# Fitting an antibody to a helical face of Immunity protein 7

A surface that mixes hydrophobic side chains with charges and amides poses a double problem: a binder must cover the greasy parts while compensating the polar groups it removes from water. This site on Immunity protein 7, from Bacillota, was such a surface, with helices presenting phenylalanines among lysines and asparagines, bordered by strands and loops.

The target, possibly one domain of the protein, was: MYEFHGWATIRETYGSTEENNIKEIVENIKKFIEKLNWNGGLIDLRAINGEYQLSISGMSNHKGKDAEDVLKLYSFVGNVAQGSYGILYVRDDEDTNGYENKFQVFVLAKGKISHEEDSFLSPCVPVVEE

The starting antibody Fv was: VH: EVKLQESGPGLVAPSQSLSITCTVSGFSLSDTDLNWVRQPPGKGLEWLGMIGSDGSTYYNSALKSRLSISKDNSKSQVFLKMNSLQTDDTARYYCARLGSNPYNKLKSYWGQGTSVTVSS VL: DIELTQSPASLAVSLGQRATISCRASKSVEDGFLDRLFWYQQKPGQPPKLLIYLAEFEASGVPDRFWGSGSGTDFTLNIHPVEEEDAATYYCQHSYDSTITFGAGTKLEIK

Modelled complex:
Amino acid sequence: MYEFHGWATIRETYGSTEENNIKEIVENIKKFIEKLNWNGGLIDLRAINGEYQLSISGMSNHKGKDAEDVLKLYSFVGNVAQGSYGILYVRDDEDTNGYENKFQVFVLAKGKISHEEDSFLSPCVPVVEE
Amino acid sequence: EVKLQESGPGLVAPSQSLSITCTVSGFSLSDTDLNWVRQPPGKGLEWLGMIGSDGSTYYNSALKSRLSISKDNSKSQVFLKMNSLQTDDTARYYCARLGSNPYNKLKSYWGQGTSVTVSS
Amino acid sequence: DIELTQSPASLAVSLGQRATISCRASKSVEDGFLDRLFWYQQKPGQPPKLLIYLAEFEASGVPDRFWGSGSGTDFTLNIHPVEEEDAATYYCQHSYDSTITFGAGTKLEIK
């Protein structure tokens, strides 16, 4: 089972109140999403109270192309909209690097994605008192 | 409207220095990286270096010892200086916003370029 | 430094056919899950014009008949159908690790 859940607020800059190109940036994020040919979950990008919000949720039997595509989307957002911030939780119960019983957390901030340890939802299956 | 315009000497004697000014309009140099690229007649493009929005500079490693890039944000000008010119430095010199600008990666903007001939 | 090798150096393509241009990097240009590779078109007497950014995305105002593909070290630019106005020299460019290199160029002629 491979699952991912996340969101991002789209911002052109993180240090300016002027967002002169936000509509063009959002249009290119929409084109990016269209090119992904997404078929395994929810991708929703809309304006809410004057802020553009990205919502993502998906689930597959196995890790596949969608796993790379969701991270690529977050990285693309960071590249074209450097003020954006958000988070993505990922679980792969077939992981071979010690994450089969943990969420992997990816934080989008300041144009970059960072991999962080999950302090809230992991372990996914309790390991004590079986 | 975004515009970039190069202004340079045209003809330079060997061993002398080249100075080219890029004057920009339609955007702020404090928000944008600016690149210098040259093209010898009939040949390909060669990146020379870049000055970042924060004033950081990066140079082509092969030319670094001869290059200096600076800018004046208030005058909307970027300056290229190149020392010890030789005949193989003959080229058209461009200033450009390449696809590495964090605020506008969807388009590149180039000046017309200025022709520089190094000849005795 | 990362070298970019373009092939072929030149090609001739009939109107309406497909042109395929290759760019190979001496090492991966992927950073942050994105390939830092770009394609430019340059017509004689003009500065270059950006066609494709981040390997596969069309720049503003670029027709759908241009598309890029590839990842890591191997990239292609495709033009289909080829039109007369596409006669130009095409360059790939990387922006990996704050450095920039251009390929040597590929000249496209319409026969």

All structures and binding effects described here were inferred by computation, and none was observed experimentally. Numbering is sequential along each chain and follows no antibody scheme. Antibody residues are marked heavy or light, and unmarked residues belong to the target. Each candidate was made from, and compared with, the best design so far, called the reference.

## 1. Heavy N101->I

Heavy N101->I, in CDR-H3, was expected to enhance affinity. Neither side chain made steady contact with the target, but heavy K105 traded its packing against N79 for a salt bridge to E19, and heavy L106 reached V80. Any benefit was probably indirect, perhaps through the shape of the loop. This candidate became the reference.

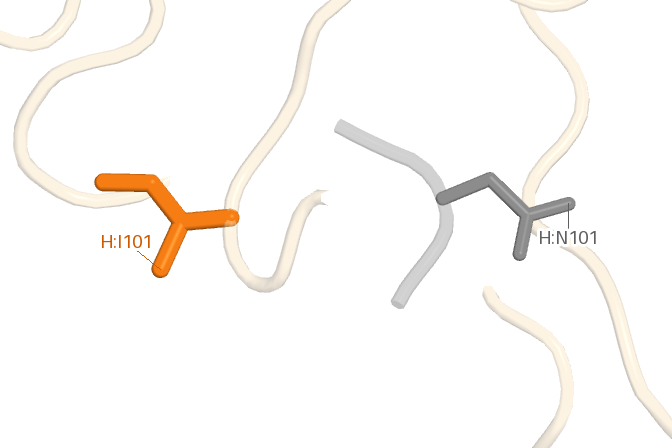
Heavy N101->I, old side chain gray and new orange, with the old binder laid onto the new pose and no target residue (blue elsewhere) close enough to draw. The close-ups each come from a single predicted structure, whose polar contacts are dashed; the text goes by what most predictions agree on, which may be fewer bonds.

## 2. Light L34->I and E58->L

The candidate carrying light L34->I and E58->L was predicted to bind far more weakly and was discarded. In the reference, light L34 lay against K72, S75, F76 and N79, while light E58 paired with K35. The mutant could not be placed reliably, so its contacts were unknown. Altered branching in a snug position, loss of a complementary charge, or both could have been responsible.

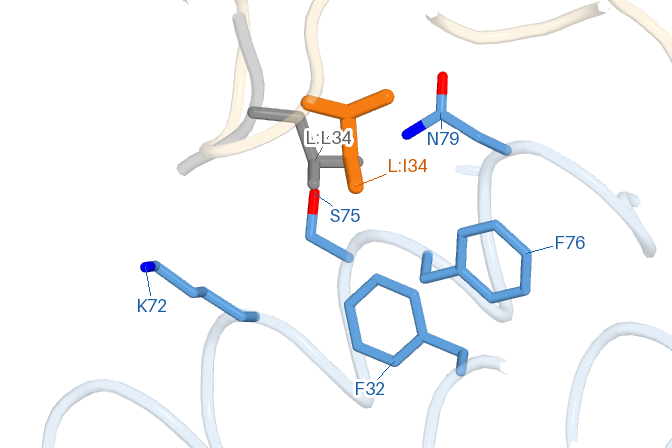
Light L34->I with target F32, K72, S75, F76 and N79.

## 3. Heavy K105->Q and light R36->F

Heavy K105->Q with light R36->F left predicted affinity about the same, and the reference stood. The glutamine gave up the lysine's salt bridge to E19, and the phenylalanine rested against N79 where the arginine had made a hydrogen bond. Either these polar contacts were worth little or the new packing offset their loss.

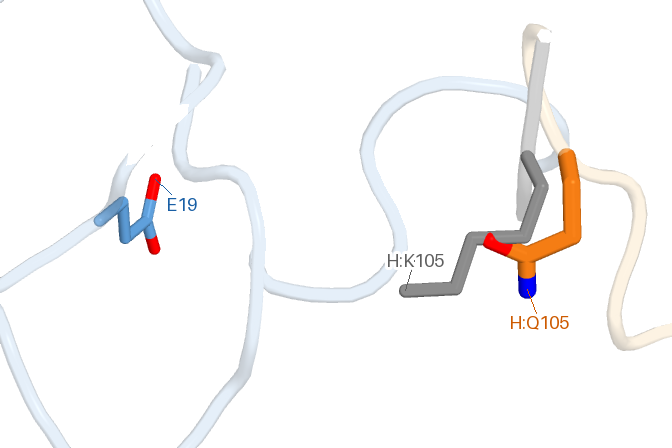
Heavy K105->Q with target E19.

## 4. Heavy L106->Y

Heavy L106->Y performed on a par with the reference in silico and was not retained. Tyrosine preserved the leucine's contacts with E24 and I25, though not with V80. Heavy K107 gained a salt bridge to E24 as heavy K105 lost its own to E19. The position apparently had room for a ring without rewarding it.

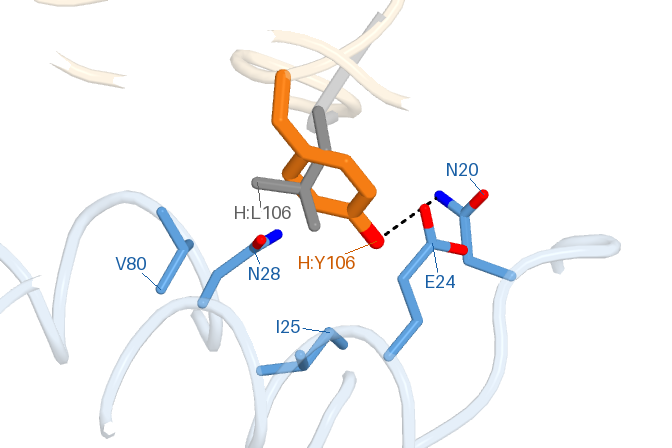
Heavy L106->Y with target N20, E24, I25, N28 and V80.

## 5. Heavy D31->N and light E56->Q

Together, heavy D31->N and light E56->Q were expected to reduce affinity, so neither was kept. Heavy D31 had hydrogen-bonded to T17, which the asparagine only brushed. Light E56 had formed a salt bridge with K72, whereas the glutamine merely grazed K35. The heavy K105 bridge to E19 and the heavy L106 contact with V80 also disappeared. Neutral amides were plausibly poorer partners than carboxylates here, but the two effects could not be separated.

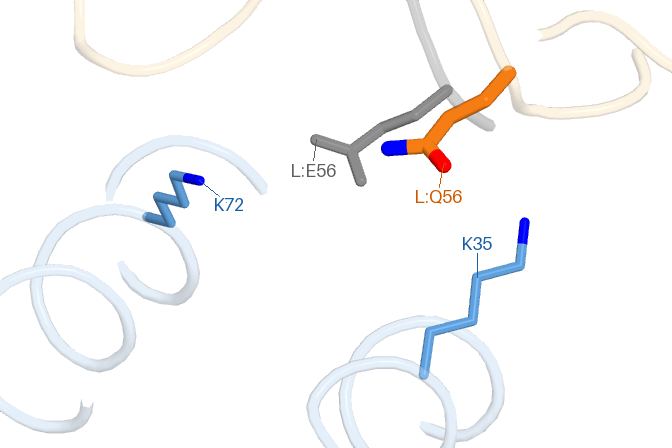
Light E56->Q with target K35 and K72.

## 6. Light G32->Q

With light G32->Q, in CDR-L1, the antibody was predicted to bind far more tightly. Glycine had offered only a backbone hydrogen bond to S75. Glutamine kept it, lay along K112 and I113, and hydrogen-bonded to the I113 backbone. Its methylenes and terminal amide seemed well matched to a strand offering both packing surface and a free backbone group.

The gain came despite lost contacts between heavy K105 and E19, heavy L106 and V80, and light L34 and N79. The mutation was carried forward.

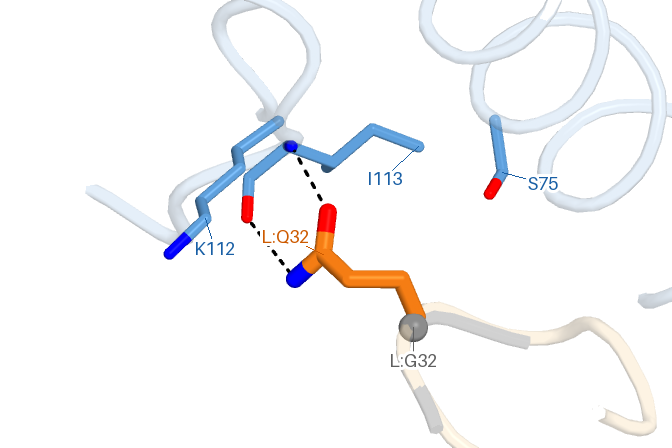
Light G32->Q with target S75, K112 and I113.

## 7. Light F57->L

Predicted binding hardly moved with light F57->L, in CDR-L2, and the reference was unchanged. Leucine covered F32 and F76 as the ring had and also met K35, while light L54 moved from N79 to F76. An aliphatic side chain appeared sufficient for this aromatic patch.

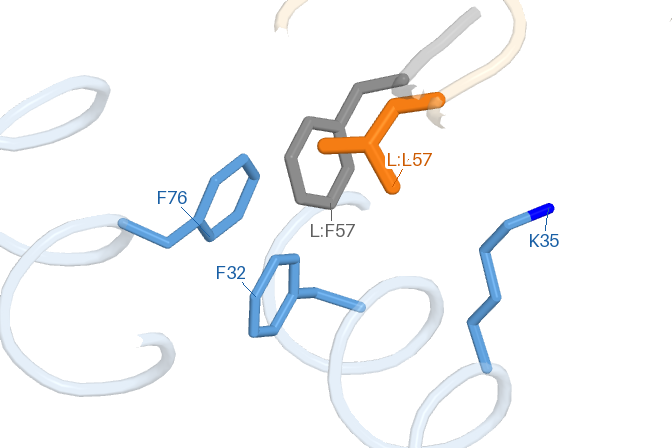
Light F57->L with target F32, K35 and F76.

## 8. Light L34->I

On its own, light L34->I underperformed in silico and was dropped. Isoleucine retained S75 and F76 but exchanged K72 for F32, and the antibody shifted. Light Q32 lost its packing with K112, light F33 left I113, and light E58 parted from K35. A new hydrogen bond from light Y53 to N28 and contact between light L54 and F76 did not compensate.

Branching next to the backbone may have unseated CDR-L1. It could also have contributed in candidate 2, although that had a different reference.

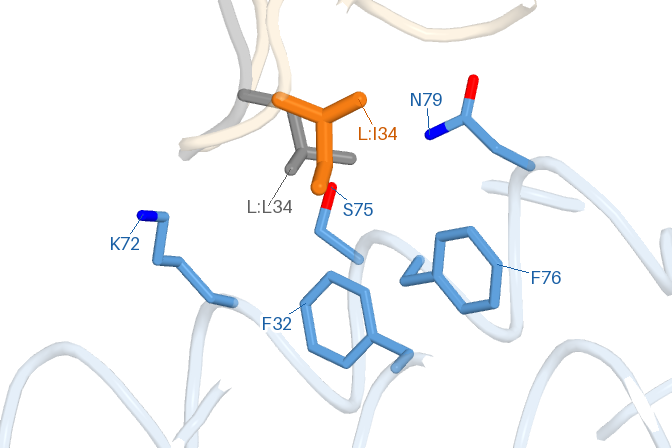
Light L34->I with target F32, K72, S75, F76 and N79.

## 9. Heavy G52->E and K105->G

Heavy G52->E and K105->G were predicted to be roughly neutral as a pair and were not adopted. Neither position held the target steadily before or after, although heavy R97 gained a salt bridge to E19. As in candidates 3 and 4, pairing with E19 seemed to matter little.

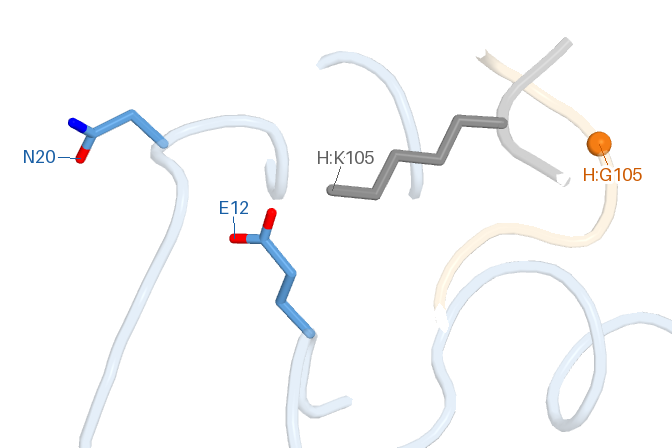
Heavy K105->G with target E12 and N20.

## 10. Heavy L106->P and light S60->A

Combining heavy L106->P with light S60->A was predicted to weaken binding, and the candidate was set aside. Leucine had rested on E24 and N28, whereas proline scarcely reached N28. Alanine lost the serine's marginal contact with E24, and light F57 gained one with K35. Proline, which restricts the backbone and removes its NH, was the likelier cause, but it was not tested alone.

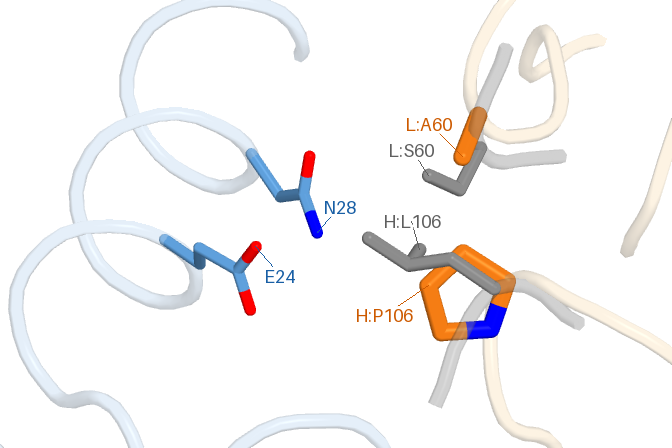
Heavy L106->P and light S60->A with target E24 and N28.

## 11. Heavy I101->F

Heavy I101->F made no appreciable difference to expected affinity, so isoleucine stayed. The ring reached N79, where isoleucine had lacked any steady contact. Extra hydrophobic surface against a polar amide apparently bought little.

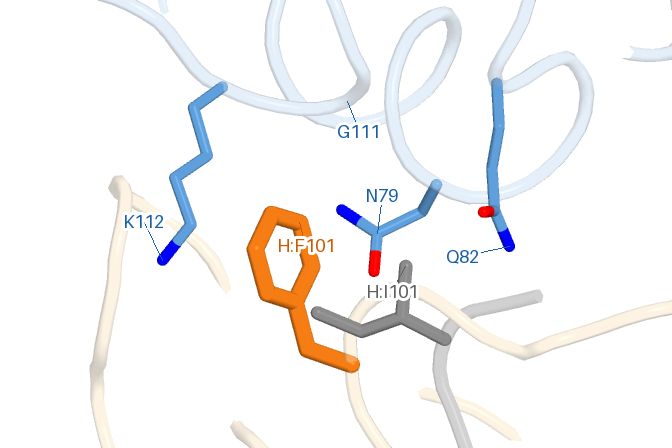
Heavy I101->F with target N79, Q82, G111 and K112.

## 12. Heavy P102->K and S108->D

The candidate with heavy P102->K and S108->D was expected to be a stronger binder and became the reference. The new side chains' own contacts did not explain this. Lysine only skimmed N79 and Q82, much as proline had skimmed Q82, and heavy position 108 had no steady contact in either form.

The pose shifted, however. Heavy I101 settled onto F76 and N79, and heavy Y103 formed a backbone-to-backbone hydrogen bond with N79, while light F33 left K72 and light L34 and light Y53 left F76. Releasing the proline's constraint or altering the loop's charges may have let CDR-H3 sit better, but neither mutation could be credited alone.

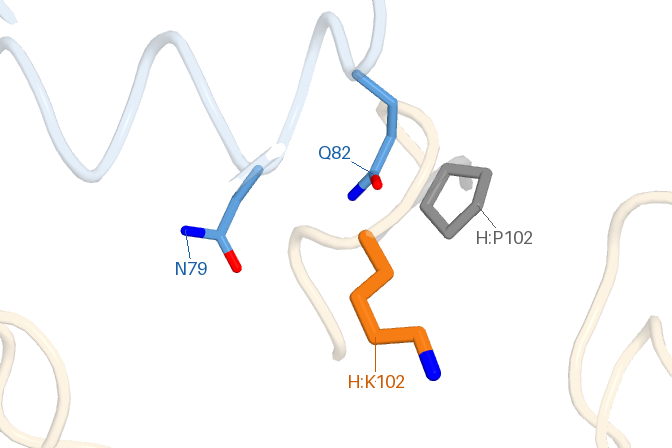
Heavy P102->K with target N79 and Q82, the old binder laid onto the new pose.

## 13. Light F57->Q

Light F57->Q roughly matched the reference in silico and was not taken up. Glutamine lay against F32 and K35 just as phenylalanine had, again suggesting that a ring was optional. Light F33 regained K72 while light E56 lost its salt bridge to that lysine, so this bridge did not appear indispensable.

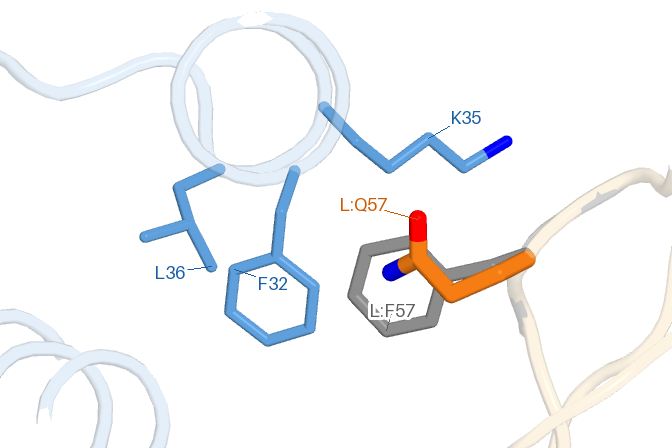
Light F57->Q with target F32, K35 and L36.

## 14. Heavy N104->I and light F57->Y

Heavy N104->I with light F57->Y was expected to give a weaker binder, and both were rejected. Heavy N104 had nestled against I25 and V80 while hydrogen-bonding to N28. Isoleucine instead engaged N79 through packing and a backbone hydrogen bond. Heavy Y103 lost its bond to N79, and heavy I101 left F76 and N79.

Tyrosine kept the phenylalanine's contacts and added F76, heavy L106 reached I25 and V80, and heavy R97 paired with E19. Losing the asparagine's amide plausibly rearranged CDR-H3, though a cost from the tyrosine could not be excluded.

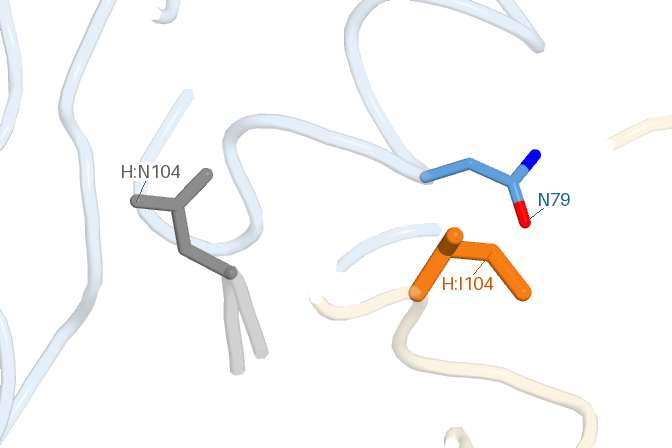
Heavy N104->I with target N79, the old binder laid onto the new pose.

## 15. Heavy Y103->F and L106->Q

Heavy Y103->F and L106->Q were predicted to weaken binding greatly and were not kept. The phenylalanine lacked the tyrosine's backbone bond to N79 and retained only a glancing contact with Q82. Glutamine lay on V80, where leucine had met N28. Heavy N104 lost its hydrogen bond to N28, and heavy I101 left F76, which light Y53 and light F57 now touched. Removing a hydroxyl cannot directly delete a backbone bond, so the pair probably displaced the loop.

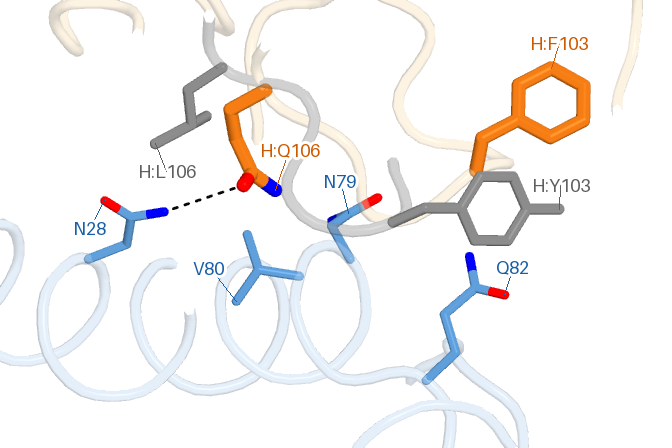
Heavy Y103->F and L106->Q with target N28, N79, V80 and Q82.

## The final design and what the site favored

Candidate 12 was the best overall, carrying heavy N101->I, P102->K and S108->D with light G32->Q. It was predicted to bind far more tightly than the starting antibody, through a confidently modelled interface.

Its sequence was: VH: EVKLQESGPGLVAPSQSLSITCTVSGFSLSDTDLNWVRQPPGKGLEWLGMIGSDGSTYYNSALKSRLSISKDNSKSQVFLKMNSLQTDDTARYYCARLGSIKYNKLKDYWGQGTSVTVSS VL: DIELTQSPASLAVSLGQRATISCRASKSVEDQFLDRLFWYQQKPGQPPKLLIYLAEFEASGVPDRFWGSGSGTDFTLNIHPVEEEDAATYYCQHSYDSTITFGAGTKLEIK

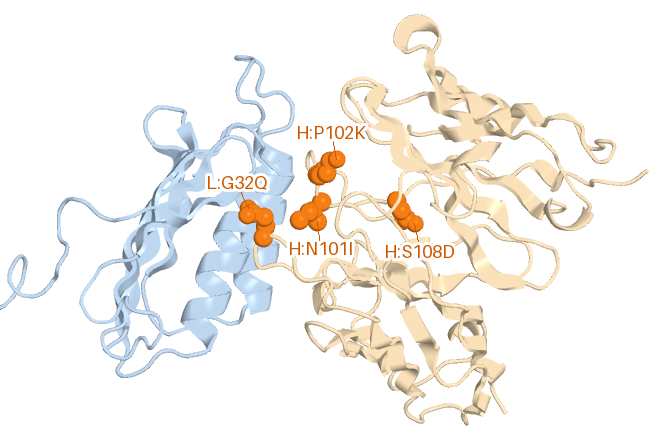
The final complex, with the target pale blue, the binder pale orange and the side chains that differ from the start as orange spheres.

In the light chain, the predictions most clearly favored glutamine at position 32, long enough to lie along K112 and I113 and polar enough to bond with the strand's backbone. Beside it, the ring of light F33 covered L71, F106 and I113, light L34 fitted against K72 and S75, and light R36 bonded to N79. Light L54 covered F76, and the acidic light E56 and light E58 complemented K72 and K35, although their individual worth was not isolated. Light position 57 accepted phenylalanine, leucine or glutamine.

In the heavy chain, the predictions favored a CDR-H3 that placed a hydrophobic residue at 101 over F76, the backbone of heavy Y103 against N79, and the small amide of heavy N104 at N28. Heavy position 106 accepted leucine or tyrosine, and heavy 105 appeared permissive.

They disfavored isoleucine at light 34 and, on the evidence of paired mutations only, neutralizing the interface acids, isoleucine at heavy 104, phenylalanine at heavy 103, and proline or glutamine at heavy 106. Even conservative substitutions fared poorly in the models when they disturbed the seating of CDR-L1 or CDR-H3.